Designing a nanobody against an acylphosphatase

How can one protein grip a surface that is partly charged and partly greasy? On this acylphosphatase from Candidatus Marinimicrobia, helices bearing arginine and lysine lie beside a loop with proline, methionine and phenylalanine. Charged groups need partners to compensate for lost water, while nonpolar groups need a close fit. The structures and outcomes here are computed rather than measured, so read every effect on binding as a prediction.

Target sequence: MKINVKMTVQGVVQGVGFRYFAMRKAAMFQVFGFVQNLDNGDVYIEAEGEEGLVNDFVREIQIGPMFGTVTDVIKNRSEKLVGYHRFEVRF

Starting nanobody sequence: QVQLVESGGGSVQAGGSLRLSCAASGTTSGITELGWFRQAPGKEREGVAALDRSVGFAYYADSVKGRFTVSLDNAKNTVYLQMNSLKPEDTALYYCAAYVVTRTRRGRRVATMYWGQGTQVTVSA

Predicted complex (target, then binder):
Amino acid sequence: MKINVKMTVQGVVQGVGFRYFAMRKAAMFQVFGFVQNLDNGDVYIEAEGEEGLVNDFVREIQIGPMFGTVTDVIKNRSEKLVGYHRFEVRF
Amino acid sequence: QVQLVESGGGSVQAGGSLRLSCAASGTTSGITELGWFRQAPGKEREGVAALDRSVGFAYYADSVKGRFTVSLDNAKNTVYLQMNSLKPEDTALYYCAAYVVTRTRRGRRVATMYWGQGTQVTVSA
């Protein structure tokens, strides 16, 4: 079963390689969507794929990369798919 | 559970090079990233370079890209920082760090940072 999860990632998450971390983890779990920095210092992610793999991806985002500190992840799960074919960094 | 011992710090003129080493010992199987932070006088500690062990991917602070290279000898559990084209602004206490992901008693995954004691790098004009 495929799901879509939208995430707002809070903490020290910009300037720490977070977007590339997200891209690497998306490739590992075959998750599609995008990551982008928000003007308020947060990172926004949409992730779409098989539910178990998307859940694993979300767990990695909650950990975050070594240089960052994730303090909270606001999540919105949906069964309505966008239909992403790749995972990309948006600016 | 992880011990980190740095070496290779010292004084060098601007434009020079230094190579830092950090040997990791103890319970090293859970280390997911190894890397380097630094702290200059009056500043907060900042990430410099790190390596994701699972895929061998290295990443860097913008201020050191193209000048510094992080590498890992998995057999020795030793991470290196090659610092080239050094600038006075690189003067800092450099810390080796290990990023370990483990499970809590309730089974959740958590990340823990282990630190070395630091090695001084001083770059004179």
């Amino acid at each position: 079963m495929k799901i879509n999860v939208k995430m707002t990632v809070q903490g020290v998450v910009q300037g720490v390689g977070f977007r590339y971390f997200a891209m690497r983890k998306a490739a590992m779990f075959q998750v599609f969507g995008f990551v982008q920095n928000l003007d308020n210092g947060d990172v926004y992610i949409e992730a779409e794929g098989e539910e178990g793999l998307v859940n694993d991806f979300v767990r990695e985002i909650q950990i975050g990369p070594m240089f960052g500190t994730v303090t909270d992840v606001i999540k919105n799960r949906s069964e309505k798919l966008v239909g992403y074919h790749r995972f990309e960094v948006r600016f | 559970q992880v011990q980190l011992v740095e070496s290779g710090g010292g004084s060098v003129q601007a434009g020079g090079s230094l190579r830092l080493s950090c040997a990791a010992s103890g319970t090293t199987s859970g280390i997911t990233e190894l890397g380097w932070f630094r702290q200059a006088p009056g500043k907060e500690r900042e990430g410099v370079a790190a390596l994701d062990r699972s895929v061998g991917f290295a990443y860097y602070a913008d201020s050191v890209k193209g000048r510094f290279t992080v590498s890992l000898d998995n057999a020795k559990n030793t991470v290196y920082l090659q610092m080239n084209s050094l600038k006075p602004e690189d003067t800092a206490l450099y810390y080796c760090a290990a990023y370990v992901v483990t499970r809590t008693r309730r089974g959740r995954r958590v990340a823990t940072m282990y630190w070395g004691q630091g090695t001084q790098v001083t770059v004179s004009a």

Numbering runs sequentially along each chain, without an antibody scheme. Initially, the binder's CDR1 loop and framework meet the target's Met66, CDR2 reaches Arg24 and Phe67, and CDR3 lies over Ile63. Each trial modifies the best design so far, called the incumbent. Replaced residues always belong to the binder, and the residues they touch belong to the target.

Trial 1. What do Leu34→Ser, Val55→Asp and Ala111→Arg do together? The old residues only graze Met66, Arg24 and Ile63, respectively.

Prediction: The modelled interface improves, and this variant becomes the incumbent. Asp55 forms a salt bridge with Arg24, while Ser34 and Arg111 make only light contact. The binder's Asp52 gains a salt bridge and its Ser54 a hydrogen bond, both with Lys25, although its Tyr99 loses its hold on Gly64 and Pro65. Better charge pairing is a plausible cause, but no replacement is isolated.

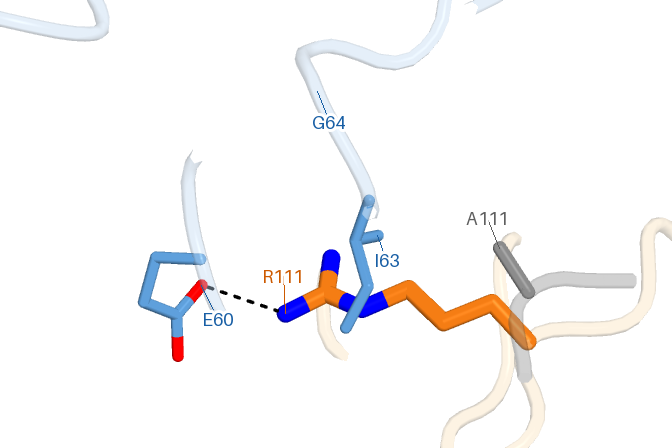
Ala111→Arg near target Glu60, Ile63 and Gly64, with the old side chain gray, the new one orange and target residues blue. In every panel, a dashed line is a polar contact in that particular model; the discussion ignores those that don't recur across predictions.

Trial 2. How do Glu33→Tyr and Ser54→Arg fare? Glu33 rests against Met66 and hydrogen-bonds to its backbone, while Ser54 bonds to Lys25.

Prediction: Computed binding goes down. Tyr33 bonds to the Gly64 backbone instead, and Arg54 pairs with Glu60 but sits near the positive Lys25. The binder's Asp52 loses its Arg24 bridge, and its Tyr59 loses Met66 and Phe67. The new contacts apparently do not repay these costs.

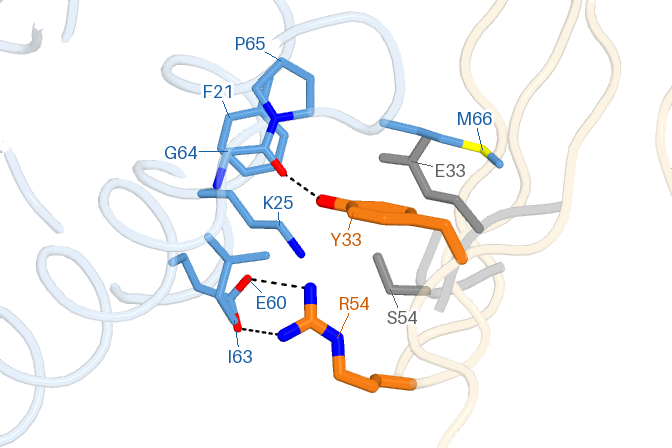
Glu33→Tyr and Ser54→Arg with target Lys25, Glu60 and Gly64 to Met66.

Trial 3. What follows from Glu33→Lys, Gly35→Trp and Tyr99→Phe? Glu33 holds Met66, and Gly35 brushes it. Tyr99 lies against Ile63 and Met66 and bonds to the Ile63 backbone.

Prediction: The variant underperforms badly in silico, with no reliable binding arrangement. Charge reversal or the bulk of tryptophan could be responsible, but there are no trustworthy contacts to decide between them.

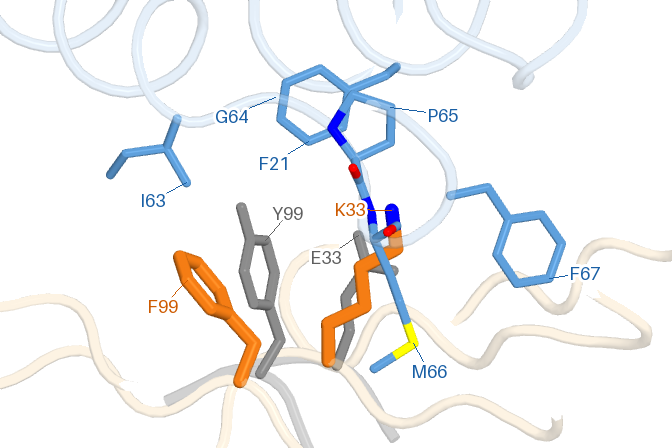
Glu33→Lys and Tyr99→Phe, overlaid on the incumbent's pose, beside target Ile63 to Phe67.

Trial 4. What about Tyr99→Phe with Arg111→Ala? Tyr99 has its Ile63 hydrogen bond and nonpolar contacts, while Arg111 skims Ile63 and Gly64.

Prediction: Computed binding is essentially unchanged, and the incumbent stays. Phe99 keeps the packing without the hydrogen bond, and Ala111 settles against Ile63. Unless the effects cancel, neither the tyrosine hydroxyl nor the arginine matters much at this stage.

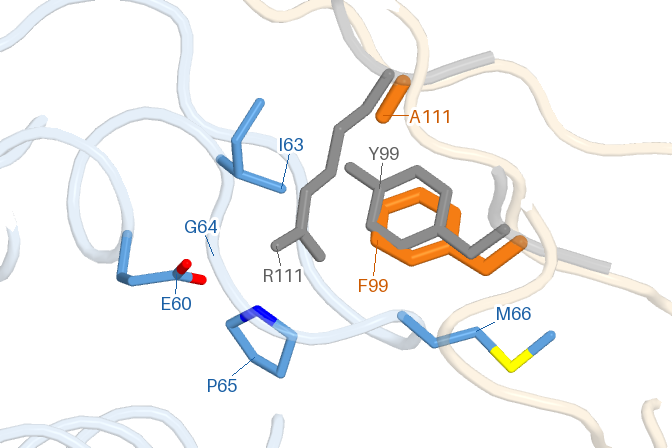
Tyr99→Phe and Arg111→Ala near target Ile63, Gly64 and Met66.

Trial 5. How does the interface respond to Ser34→Asn, Ser54→Arg, Phe57→Leu and Arg109→Gly? Ser34 grazes Met66, Ser54 bonds to Lys25, and Phe57 leans on Arg24. Arg109 pairs with Glu60 and touches Ile63 and the like-charged Arg59.

Prediction: It deteriorates sharply in the model. Asn34 remains marginal, Arg54 again sits by Lys25 and Glu60, and Leu57 still touches Arg24. Gly109 retains only a slight touch on Ile63. Losing that long side chain may matter, as may losing a ring, whose face can attract arginine's positive charge.

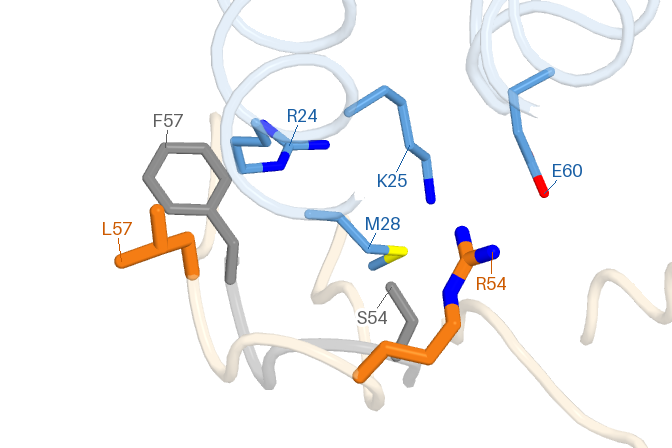
Ser54→Arg and Phe57→Leu with target Arg24, Lys25, Met28 and Glu60.

Trial 6. What is the effect of Gly35→Ala, Ser54→Arg, Ala97→Glu and Ala98→Ile? Ser54 bonds to Lys25, and the other three sit at the fringe of Met66.

Prediction: The set is computed to be strongly unfavorable, and no dependable pose emerges. Enlarging three small residues near Met66 may crowd it or disturb the nanobody's own fold, though Arg54 is also a suspect.

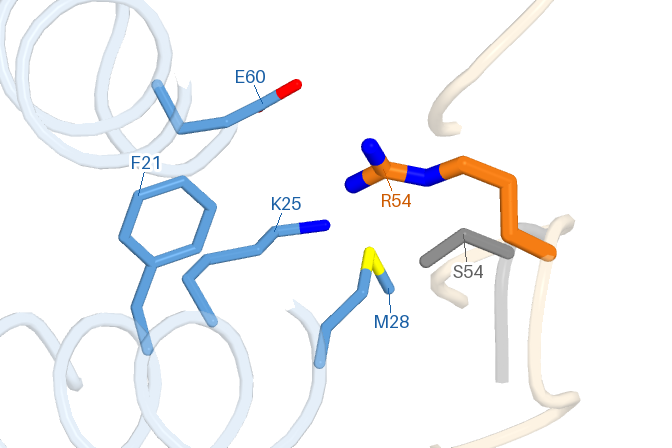
Ser54→Arg, overlaid on the incumbent's pose, near target Lys25, Met28 and Glu60.

Trial 7. What happens with Asp55→Tyr and Arg109→His? Asp55 pairs with Arg24, while Arg109 spans Arg59, Glu60 and Ile63.

Prediction: Computed binding goes down steeply. Tyr55 lies against Met28, and His109 hardly reaches Arg59. Both positions give up their salt bridges, and the binder's Ser54 and Tyr59 lose hydrogen bonds to Lys25 and Met66. Nonpolar contact with Met28 seems poor compensation.

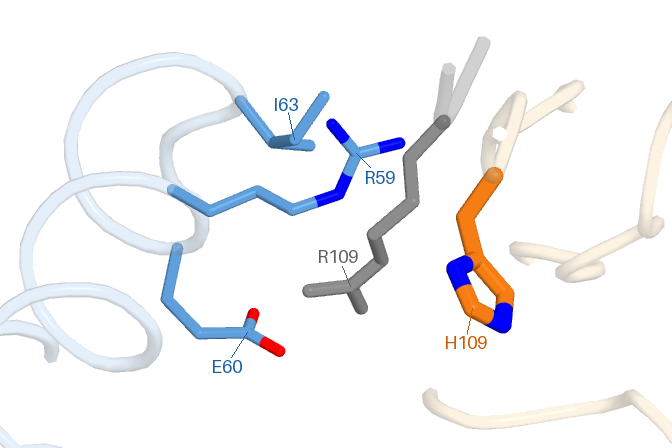
Arg109→His beside target Arg59, Glu60 and Ile63.

Trial 8. Would Glu33→Arg and Phe57→Ser help or hurt? Glu33 bonds to the Met66 backbone, and Phe57 covers Arg24.

Prediction: They are expected to hurt greatly, leaving the binder without a credible placement. Contacts in two separate regions are altered at once, and either change might be responsible.

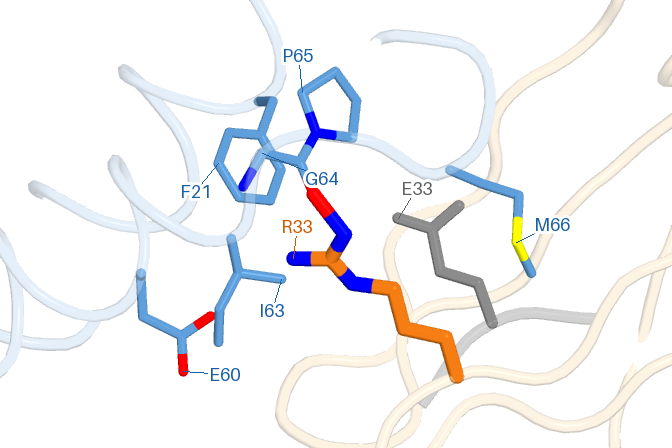
Glu33→Arg near target Glu60 and Ile63 to Met66.

Trial 9. How do Phe57→Tyr and Thr102→Arg compare with the incumbent? Phe57 rests on Arg24, while Thr102 in CDR3 has no consistent partner.

Prediction: The pair outperforms it in silico and is carried forward. Tyr57 stays on Arg24, and Arg102 finds no lasting contact. Tyrosine keeps the aromatic face while adding a polar edge, but the contacts do not explain the gain.

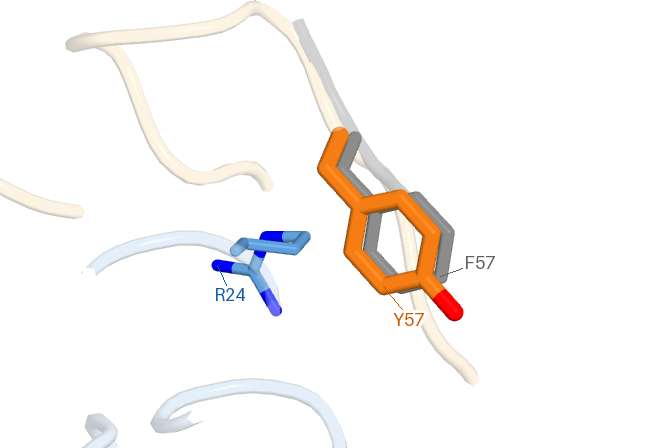
Phe57→Tyr beside target Arg24.

Trial 10. What comes of Ala50→Leu, Ser54→Gly and Tyr57→Ala? These CDR2 residues meet Phe67, Lys25 and Arg24, respectively.

Prediction: The variant underperforms by a wide margin, and its pose is uncertain. It removes a hydroxyl and a ring from beside the positive residues and adds bulk next to Phe67, any of which could be costly.

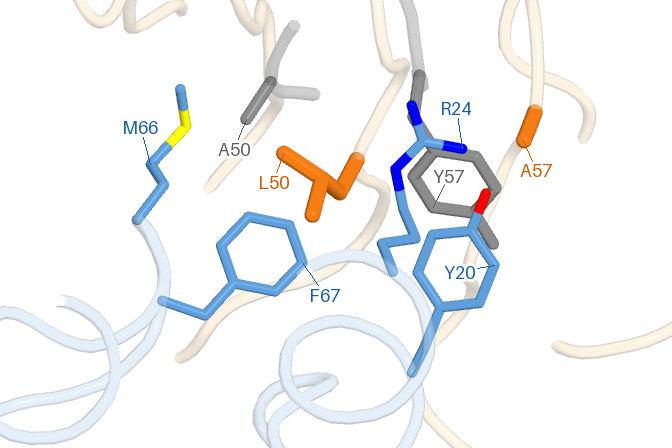
Ala50→Leu and Tyr57→Ala with target Tyr20, Arg24, Met66 and Phe67.

Trial 11. Where do Thr32→Ile, Ala97→Ser, Tyr99→Ser and Met113→Asn lead? Thr32 has no regular partner, and Ala97 brushes Met66. Tyr99 holds Ile63 and Met66, and Met113 also lies against Met66.

Prediction: Computed binding goes up, and all four enter the incumbent. Ile32 grazes Ile63, both serines graze Met66, and Asn113 has no persistent contact. However, the binder's Arg111 now bonds to the Gly64 backbone and lies against Pro65, while its Ala50 gains Met66. Shrinking large side chains may let their neighbors seat the loop better.

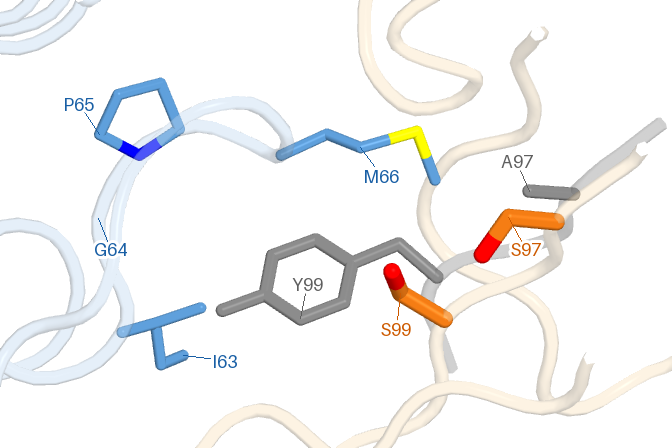
Tyr99→Ser and Ala97→Ser near target Ile63 to Met66.

Trial 12. What do Glu33→Arg, Ser54→Asn, Tyr57→Phe and Arg109→Tyr bring? The old residues contact Met66, Lys25, Arg24 and Arg59, respectively.

Prediction: The modelled interface deteriorates. Arg33 pairs with Glu60 and bonds to the Gly64 backbone, but approaches Lys25. Asn54 turns to Glu60, while Phe57 and Tyr109 keep their partners. As in trial 2, the binder's Asp52 loses its Arg24 bridge and its Tyr59 loses Met66 and Phe67. Reaching for Glu60 from positions 33 or 54 may pull the binder out of register.

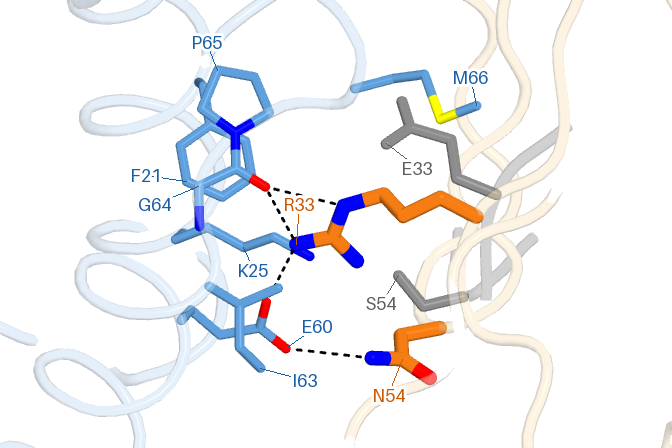
Glu33→Arg and Ser54→Asn with target Lys25, Glu60, Gly64 and Met66.

Trial 13. What results from Glu33→Ile, Gly35→Arg and Arg109→Asn? Glu33 bonds to Met66, Gly35 lies at its edge, and Arg109 leans on Arg59.

Prediction: The combination is computed to be highly unfavorable, with no convincing pose. Isoleucine's side chain cannot hydrogen-bond, and arginine may not fit where glycine sits, though neither idea is tested alone.

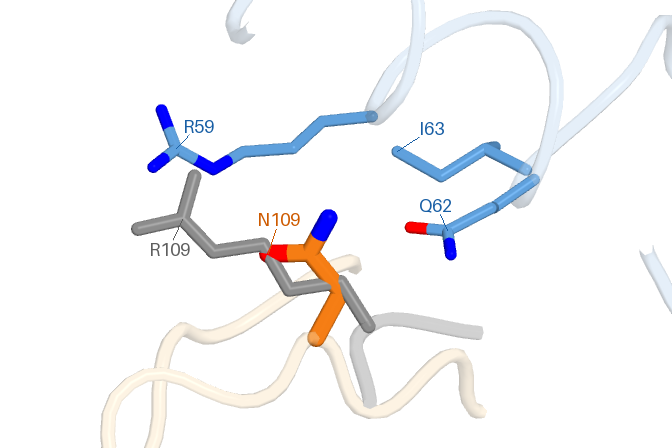
Arg109→Asn, overlaid on the incumbent's pose, near target Arg59, Gln62 and Ile63.

Trial 14. How do Gly35→Arg, Tyr57→Phe and Tyr59→Asp perform? Gly35 skims Met66, and Tyr57 covers Arg24. Tyr59 bonds to the Met66 backbone and rests on Phe67.

Prediction: Computed binding goes down drastically, and no pose can be trusted. Phe57 is compatible with earlier incumbents, so likelier causes are crowding at position 35 or a charge replacing the ring beside Phe67.

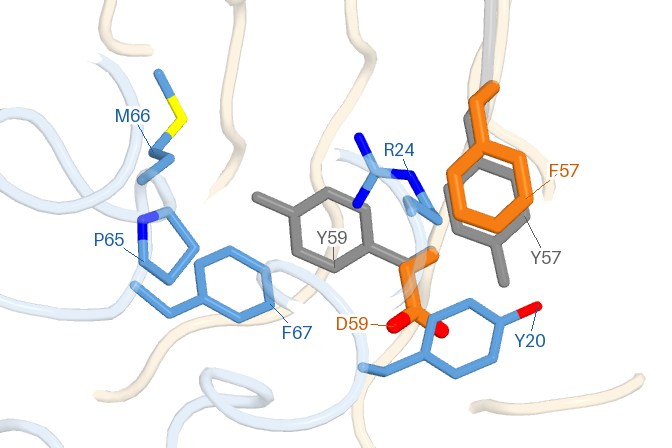
Tyr59→Asp and Tyr57→Phe, overlaid on the incumbent's pose, with target Arg24, Met66 and Phe67.

Trial 15. What do Asp55→Asn and Tyr57→Thr do? Both old residues engage Arg24, one by charge and one with its ring.

Prediction: They are expected to hurt severely, and the model finds no settled arrangement. Both new side chains can hydrogen-bond, which suggests that polarity alone cannot replace a charge and a ring together.

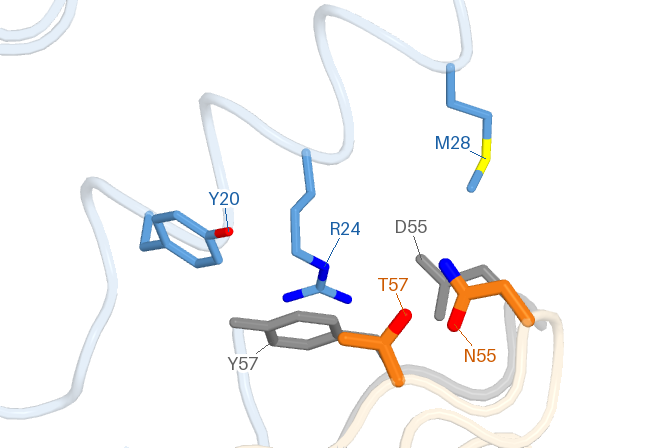
Tyr57→Thr and Asp55→Asn, overlaid on the incumbent's pose, near target Tyr20, Arg24 and Met28.

Trial 16. What about Glu33→Ser, Asp55→Glu, Tyr59→Asn and Arg109→Asp? Glu33 and Tyr59 bond to the Met66 backbone, with Tyr59 also on Phe67. Asp55 pairs with Arg24, and Arg109 sits against Arg59.

Prediction: The variant underperforms in silico. Glu55 bridges to Arg24 and Lys25, Asp109 pairs with Arg59, and Asn59 still touches Phe67. Yet neither Ser33 nor Asn59 bonds to Met66, and the binder's Ser54 loses Lys25. Those hydrogen bonds may be worth more than the added charge pairs.

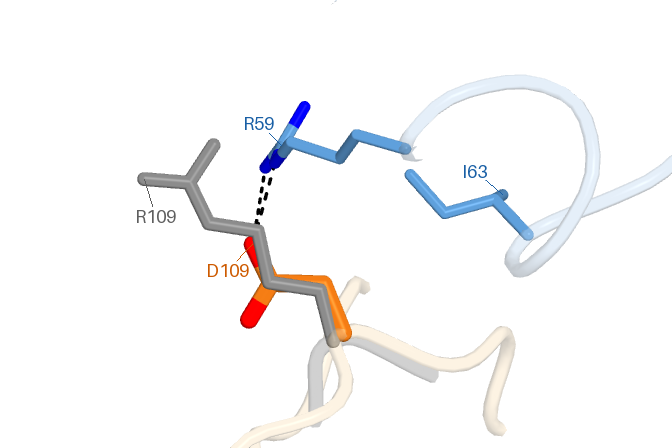
Arg109→Asp beside target Arg59 and Ile63.

Trial 17. How do Gly35→Asn and Arg111→Lys fare? Gly35 brushes Met66, while Arg111 lies along Ile63, Pro65 and Met66 and bonds to the Gly64 backbone.

Prediction: The modelled interface deteriorates greatly, and the binder adopts a different pose. Asn35 has no stable partner, and Lys111 bonds to Gln14 and the Leu38 backbone. Lysine keeps the charge but lacks arginine's flat hydrogen-bonding group. That difference, or a side chain at position 35, may dislodge the binder.

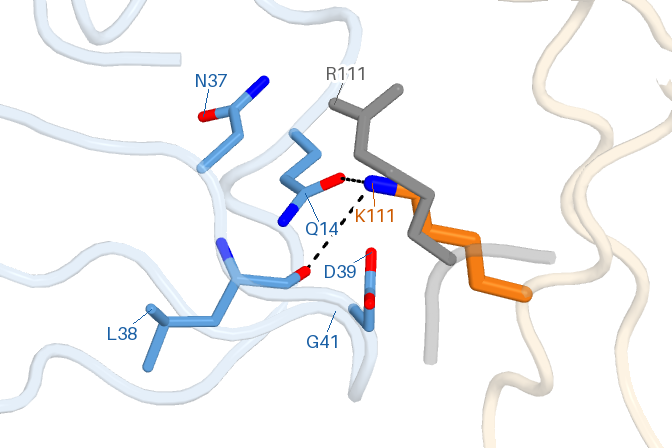
Arg111→Lys near target Gln14 and Leu38, with the incumbent overlaid on the variant's pose.

The best design overall is the incumbent from trial 11, which also carries the replacements from trials 1 and 9. Its predicted binding is far better than that of the start, and its interface is modelled with confidence.

Final sequence: QVQLVESGGGSVQAGGSLRLSCAASGTTSGIIESGWFRQAPGKEREGVAALDRSDGYAYYADSVKGRFTVSLDNAKNTVYLQMNSLKPEDTALYYCSASVVRRTRRGRRVRTNYWGQGTQVTVSA

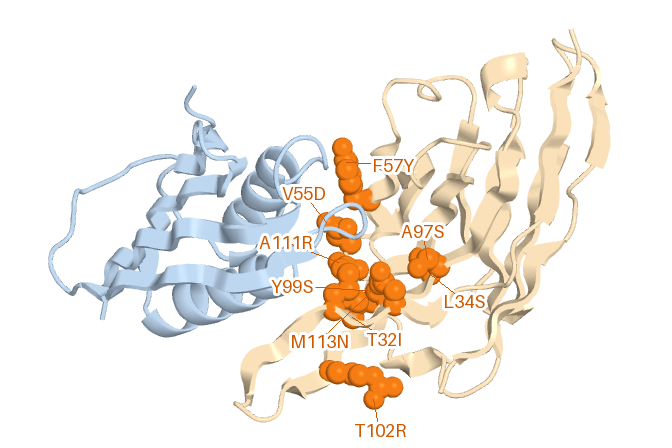
The whole final complex, with the target pale blue, the binder pale orange and side chains that differ from the start as orange spheres.

What, then, does this target want? Because replacements come in groups, the lessons for single positions are inferences. At the target's Arg24 and Lys25, the predictions favor acidic binder residues at 52 and 55, a small hydrogen-bonding serine at 54 and an aromatic ring at 57.

Around the target's Gly64 to Phe67 loop, they favor nonpolar contact combined with backbone hydrogen bonds. The binder's Phe37 and Ala50 meet Met66 and Phe67, its Glu33 and Tyr59 bond to the Met66 backbone, and its Arg111 bonds to Gly64, with smaller polar residues at 99 and 113. The binder's Val101, Arg108 and Arg109 cover the target's Ile63, Gln62 and Arg59, respectively.

The predictions argue against any side chain at binder position 35, losing the ring at 57, placing positive charge near the target's Lys25, and trading the Met66 backbone bonds for extra salt bridges.